Side-chain replacements in a minibinder against a bacterial DUF1311 domain-containing protein

An arginine stands at the head of a helix rich in alanine, valine and leucine, marking one edge of the site on the target, a bacterial DUF1311 domain-containing protein. All structures and binding effects described here are inferred by computation, not observed.

Target sequence: MGSLSDRSLFRAPSRGVAALLVLLPALCSPAASRAEDGAPPAVRQIAPGFMPYYNLGSPAGAGPAGSPPFEVVLPSRERPLGGCDRSLSRILFNRCLYATLEFSRRMLEMTVAAARTSVEARSDLPPGYRSRWIRVLDEVHARWKEARNLECGQLVFLERGPKANIFEERAQCTLAAERERIEDLRRRYGLE

Starting binder sequence: SDEEDSEEALELLRRFKTAFFKLRRMGVSKNEIIAALEIIIASDLVSDKKKERLEDIVFFLERELSDDDDSEEIFESFFQFLEDFFQ

Backbone model:
Amino acid sequence: MGSLSDRSLFRAPSRGVAALLVLLPALCSPAASRAEDGAPPAVRQIAPGFMPYYNLGSPAGAGPAGSPPFEVVLPSRERPLGGCDRSLSRILFNRCLYATLEFSRRMLEMTVAAARTSVEARSDLPPGYRSRWIRVLDEVHARWKEARNLECGQLVFLERGPKANIFEERAQCTLAAERERIEDLRRRYGLE
Amino acid sequence: SDEEDSEEALELLRRFKTAFFKLRRMGVSKNEIIAALEIIIASDLVSDKKKERLEDIVFFLERELSDDDDSEEIFESFFQFLEDFFQ
Repeated sequence: MGSLSDRSLFRAPSRGVAALLVLLPALCSPAASRAEDGAPPAVRQIAPGFMPYYNLGSPAGAGPAGSPPFEVVLPSRERPLGGCDRSLSRILFNRCLYATLEFSRRMLEMTVAAARTSVEARSDLPPGYRSRWIRVLDEVHARWKEARNLECGQLVFLERGPKANIFEERAQCTLAAERERIEDLRRRYGLE
Repeated sequence: SDEEDSEEALELLRRFKTAFFKLRRMGVSKNEIIAALEIIIASDLVSDKKKERLEDIVFFLERELSDDDDSEEIFESFFQFLEDFFQ
């Protein structure tokens, strides 16, 4: 034994470095570089104001026309999937759901930030009181997100089974939960 | 075409899935995997098409898995979800 082997003196790379060492060859392979066949890219241009970061991508084949074949809008009780129409192709429907999920997530986080700002503006309350309020608001929001992820990610999958359209079911669950949370926060904090 | 874009996305996903399971078996957390993906997305080492798909993967990793999930069954369900999404 007596192995003062290089292994005992060698520090393993950090887990972040290990992640890069594994992911770079897996994801950066040039093997599929010629896969584009002249068809329009899958990414569709979304009108400004819906999903800004989604529009940072390459203009799709419809990009010069400015608008995708679907509208990204915040879901409502009447339109639980926003502007996503089932008459779209499967790919376009899924892209619409993805864009709507991103818009909903952004609106939710903006709503929480607005609630924080409304608490900060309560000059009638002591600064320590406001600080405690914001800490509790943020903790409640973090725990709410964990519960939503369990409910809409894991529980919905187990309830629906492996052959259901899991992405659509999870998206609908997430969008409904986020809509209700946004409405609740807006009501409680007097937000528009 | 949609079919060829779908094939590219599914191949990328298969490669990521293999790397993901390897990294999880090495003890690398979900959040450490996401951080590495963000570095790759910010780089010039992958095409814009790949960046879009990797951004999709990051989005769903953040929403669908807890950092302390360690169940192979949960991971398989997550990747089946992504396969459906990328079709």

The binder has four helices. Its Leu12, Phe16, Leu23, Ala36 and Ile40, among others, cover the nonpolar target stretch from Ala19 to Leu27. Binder Glu32 forms a salt bridge with that arginine, target Arg15, while binder Phe81 rests against target Phe167 and Arg170. Each round modifies the working design, the best binder so far.

Round 1. The Ser1Phe/Val28Lys variant is examined for binding, and the prediction is a loss relative to the working design. Binder Ser1 has no stable partner, whereas Val28, in a loop, lies against target Arg15. Lysine there may repel the arginine, but the variant cannot be placed reliably, so its contacts are unknown. Neither replacement is kept.

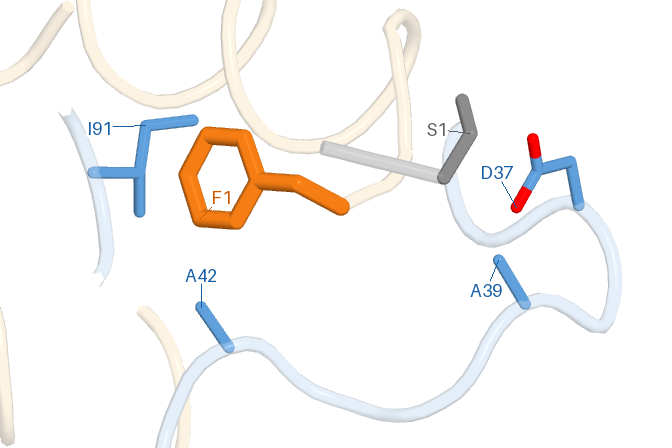
Ser1Phe overlaid on the earlier pose near target Asp37, Ala39, Ala42 and Ile91, with the old side chain gray, the new one orange and target residues blue. Dashes in these pictures mark polar contacts in a single prediction; the text goes by what most predictions agree on, which may be fewer bonds.

Round 2. Taken as a pair, Glu8Phe/Phe81Ile appears neutral for predicted binding. In helix 1, the new Phe8 only grazes target Glu36. In helix 4, Ile81 gives up target Phe167 and scarcely reaches Arg170. The binder shifts, and its Leu12 leaves target Leu27. The contacts do not explain why these losses are tolerated, and the starting design stays.

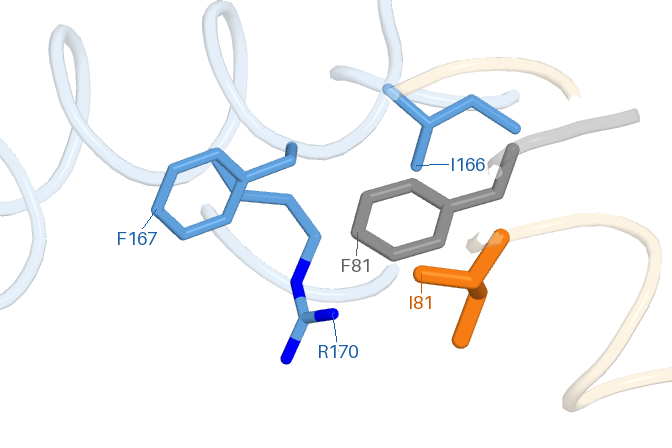
Phe81Ile beside target Ile166, Phe167 and Arg170.

Round 3. Predicted binding with Met26Leu/Arg63Lys improves. Leu26 in helix 1 drops the methionine's faint contacts with target Ala18 and Val22. In helix 3, where Arg63 has no lasting contact, Lys63 brushes target Asn55 through Ser58 and Tyr98. The pose changes: binder Arg53 meets target Ile91 and binder Phe85 meets target Asn94 and Arg95, although binder Phe81 leaves target Arg170. The gain may come from this repositioning, and both replacements are carried forward.

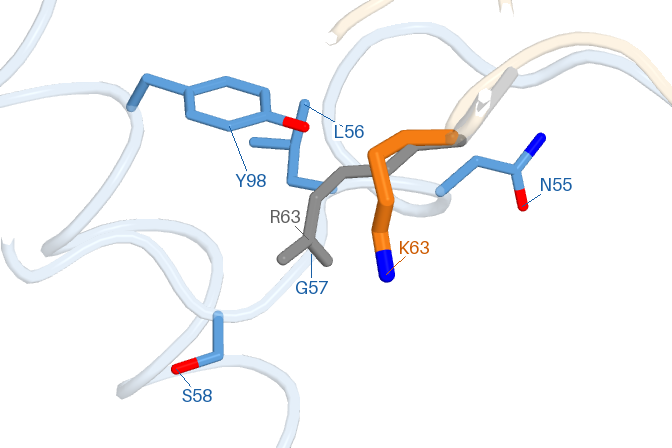
Arg63Lys near target Asn55, Ser58 and Tyr98, with the earlier binder overlaid on the variant's pose.

Round 4. Put simply, Arg53Tyr/Glu73Asn is predicted to make this binder hold the target much more tightly. Tyr53 in helix 3 lies against target Ile91, as the arginine does, and an uncharged ring plausibly suits that aliphatic partner better. Position 73 in helix 4 stays off the target. Elsewhere, binder Asp2 and Glu64 gain hydrogen bonds to the backbone of target Arg90 and Tyr53, respectively, and binder Ile74 reaches target Gly49. Both replacements are kept, with their separate shares unresolved.

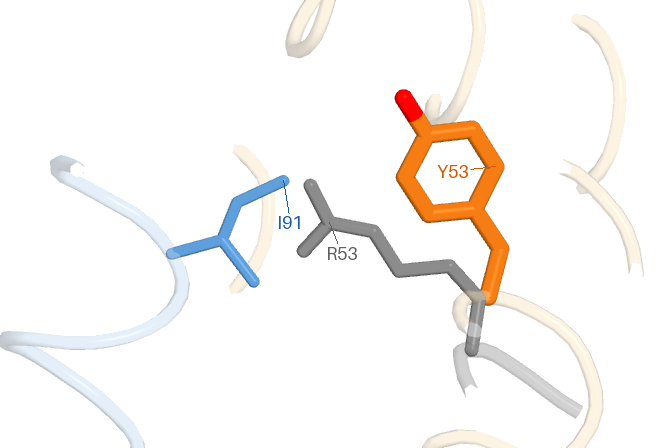
Arg53Tyr beside target Ile91.

Round 5. Variant Glu38Lys/Gln80Glu is predicted to be strongly affinity-lowering. Position 38 in helix 2 has no stable target contact in either form. Gln80 in helix 4 sits against target Arg44 and Ile46, whereas Glu80 only skims Arg44 and Gln45. No salt bridge appears, so the new charge may cost packing without compensation, though Lys38 could also contribute. The pair is discarded.

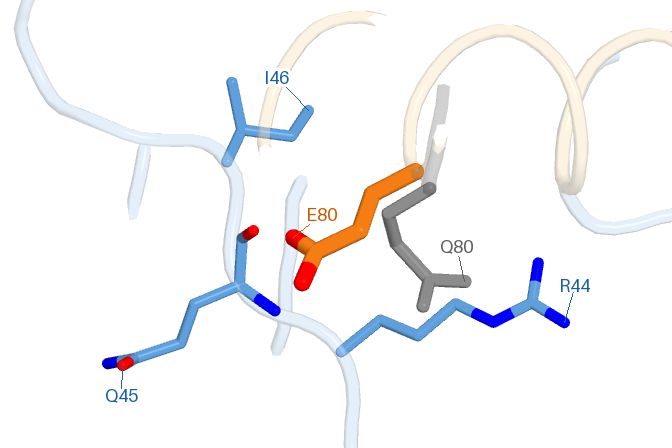
Gln80Glu with target Arg44, Gln45 and Ile46.

Round 6. The binder is modified through Asp56Glu/Phe78Trp, and its computed affinity falls. Glu56 in helix 3 retains the salt bridge to target Arg95 and adds packing there and against Ile91. In helix 4, however, Trp78 largely loses the phenylalanine's contact with target Phe50, and binder Glu64 loses its bond to the backbone of target Tyr53. The larger ring may fit this target loop poorly. The working design is unchanged.

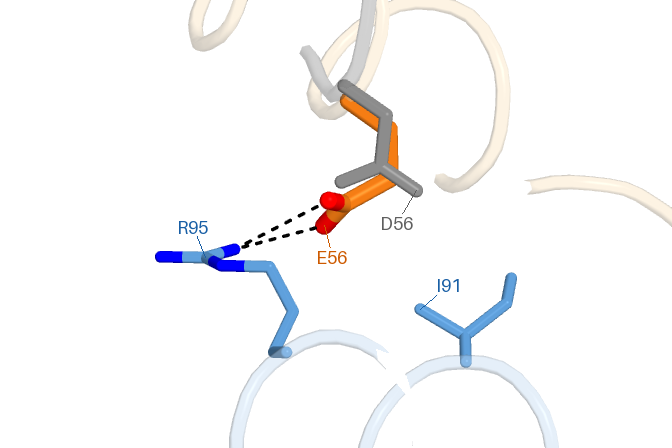
Asp56Glu with target Ile91 and Arg95.

Round 7. For Glu32Asp/Asp56Leu, the predicted result is a gain in binding over the working design. The shorter Asp32 in helix 2 still touches target Arg15 but loses the salt bridge. Leu56 exchanges the bridge to target Arg95 for packing against Arg95 and Pro64. Nonpolar contact at 56 may outweigh the two ion pairs, which often contribute little when exposed to water. Both replacements join the working design.

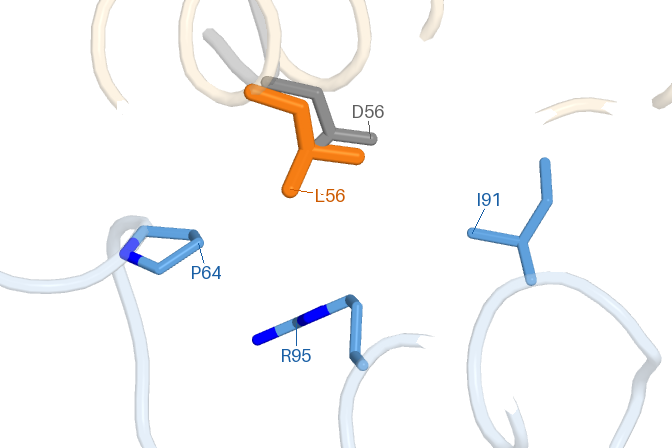
Asp56Leu with target Pro64, Ile91 and Arg95.

Round 8. Taken together, Phe78Met/Phe81Ser appears to disfavor modelled binding strongly. By now, binder Phe81 nestles among target Phe50, Pro52, Tyr53 and Phe167, and binder Phe78 also meets Phe50. Met78 and Ser81 lose all these partners as the binder moves, reaching only target Arg170. Dismantling the aromatic cluster is the likely cause, and both phenylalanines stay.

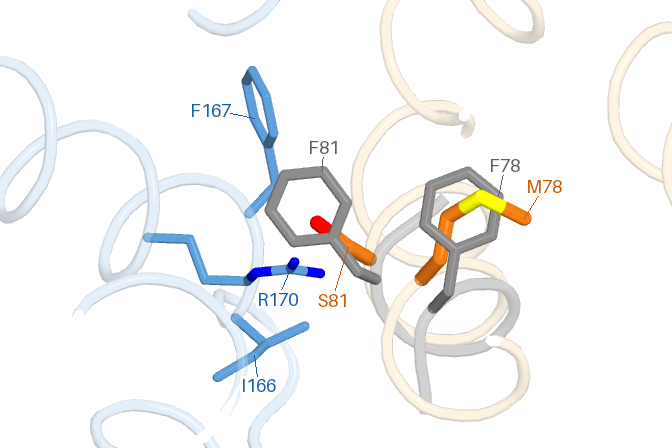
Phe78Met/Phe81Ser near target Ile166, Phe167 and Arg170, with the earlier binder overlaid on the variant's pose.

Round 9. Predicted binding with Leu12Lys/Phe81Trp worsens sharply. Trp81 keeps the phenylalanine's partners, adds target Tyr98 and hydrogen-bonds to target Tyr53. In helix 1, Lys12 loses the leucine's contact with target Leu27. Binder Arg15 also releases target Ala26, and binder Leu45 and Val46 release target Cys28. This suggests that a charge beside the nonpolar helix is costly, although the tryptophan is not tested alone. Neither is retained.

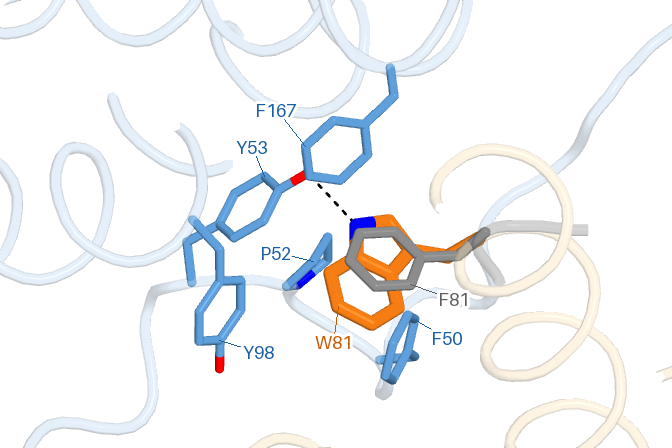
Phe81Trp among target Phe50, Pro52, Tyr53, Tyr98 and Phe167.

Round 10. In short, Leu23Ile/Glu55Val is expected to leave the binder holding about as tightly as before. Ile23 in helix 1 covers the same target residues as leucine: Ala19, Val22 and Leu23. Val55 in helix 3 trades a marginal contact with target Ala65 for packing against Pro64. With no evident net benefit, the pair is not adopted.

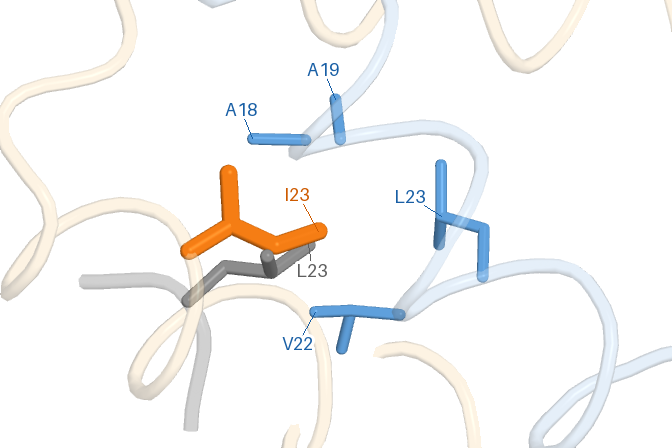
Leu23Ile with target Ala18, Ala19, Val22 and Leu23.

Round 11. Variant Leu56Met/Lys63His is computed to be affinity-lowering. Met56 keeps target Arg95 but exchanges Pro64 for Ile91. In the working design, Lys63 bonds to the backbone of target Ser58 and forms a salt bridge with target Glu102. His63 hydrogen-bonds to target Asn55 and Ser58 but, being shorter and mostly neutral, lacks the bridge. Either change could explain the loss, and both are dropped.

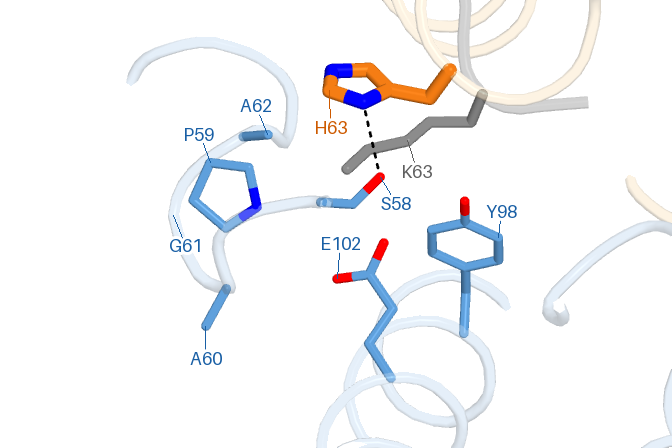
Lys63His with target Ser58 through Ala62, Tyr98 and Glu102.

Round 12. With Lys50Leu/Glu64Gln in helix 3, predicted affinity falls. Leu50 gives up the lysine's light contacts with target Leu27 and Ser29. Glu64 lies against target Phe50, Pro52, Tyr53 and Tyr98, hydrogen-bonding to the Tyr53 backbone and to Tyr98. Gln64 keeps only the Tyr98 bond, and binder Ile74 and Ser77 lose contacts along the target loop from Ile46 to Gly49. A carboxylate, the stronger acceptor, may anchor this region better. The working design stands.

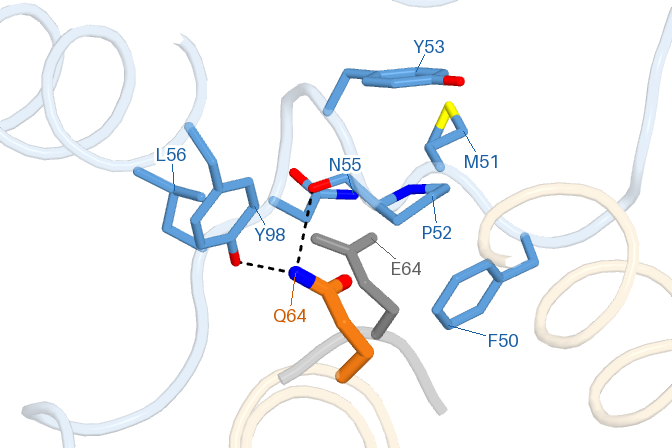
Glu64Gln with target Phe50, Pro52, Tyr53 and Tyr98.

Round 13. Examination of Lys63Asn/Asp84Gln predicts a large loss of binding relative to the working design. The short Asn63 reaches neither target Ser58 nor Glu102. In helix 4, Gln84 keeps target Ile166 and bonds to the backbone of Pro162, but forfeits the aspartate's salt bridges with target Arg44 and Arg170. The pose also shifts. Removing charge pairs at both positions probably drives the decline, and the variant is set aside.

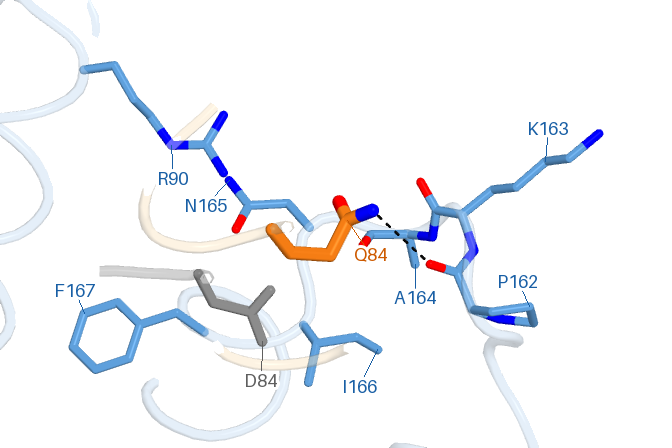
Asp84Gln near target Arg90, Pro162, Ile166 and Phe167.

Round 14. As a pair, Gly27Tyr/Asp84Met appears to disfavor predicted binding. Loop position 27 only grazes target Arg15 in either form. Met84 lies against target Ile166, Phe167 and Arg170 but cannot form salt bridges, and binder Glu64 loses several contacts. Together with round 13, this suggests that a negative charge at 84 is worth more than added packing. Neither replacement is kept.

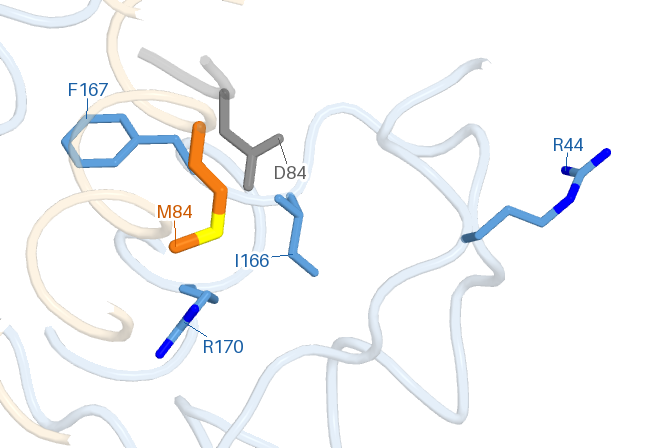
Asp84Met with target Arg44, Ile166, Phe167 and Arg170.

Round 15. Modelled binding with Ser6Asp/Lys50Glu worsens. In helix 1, Asp6 turns the serine's slight contact with target Arg90 into a salt bridge, but binder Asp2 loses its hold on target Ser89 and Arg90. Glu50, like Leu50 earlier, no longer reaches target Leu27 or Ser29. The new bridge may merely displace existing contacts, or Lys50 may matter more than its contacts suggest. The pair is rejected.

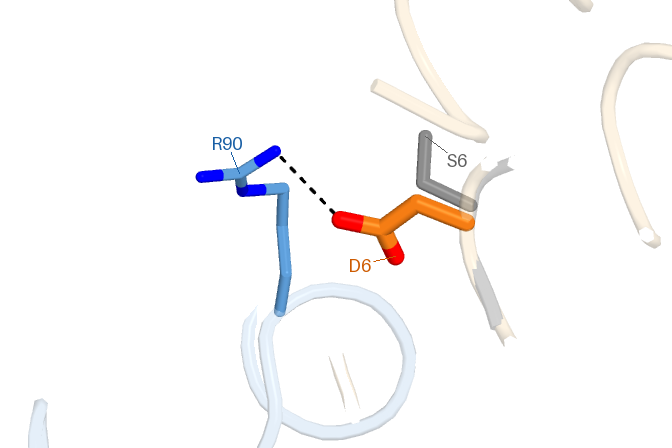
Ser6Asp beside target Arg90.

The best design overall comes from round 7 and carries Met26Leu/Glu32Asp/Arg53Tyr/Asp56Leu/Arg63Lys/Glu73Asn. It is predicted to bind far better than the start, with a confidently modelled interface.

Final binder sequence: SDEEDSEEALELLRRFKTAFFKLRRLGVSKNDIIAALEIIIASDLVSDKKKEYLELIVFFLEKELSDDDDSENIFESFFQFLEDFFQ

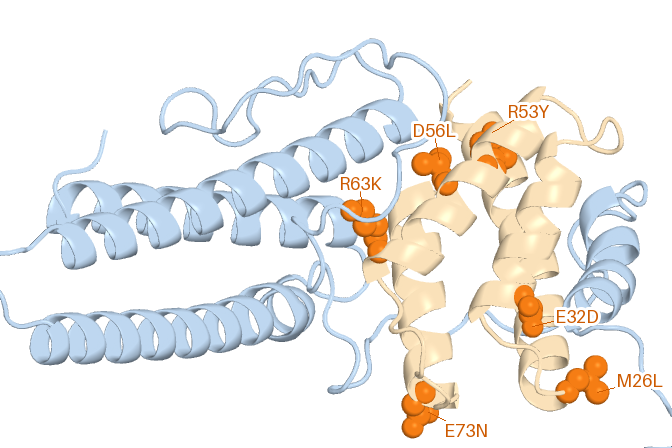
The whole final complex, with the target pale blue, the binder pale orange and side chains that differ from the start as orange spheres.

Because every round pairs two replacements, preferences at single positions remain inferences. The predictions favor a nonpolar binder face, including Leu12, Phe16, leucine or isoleucine at 23, and Ile40, along the target's hydrophobic helix. They also favor binder Phe78 and Phe81 in the aromatic cluster around target Phe50, tyrosine at 53 against target Ile91, and leucine at 56 against target Pro64 and Arg95.

Among polar binder positions, they favor Lys63 opposite target Glu102, Glu64 bonded to target Tyr53 and Tyr98, neutral Gln80 beside target Arg44, and Asp84 between target Arg44 and Arg170. They weigh against lysine at 12 or 28, removing both rings at 78 and 81, and neutralizing 63, 64 or 84. An added salt bridge or larger ring brings no predicted gain when established contacts are lost alongside it.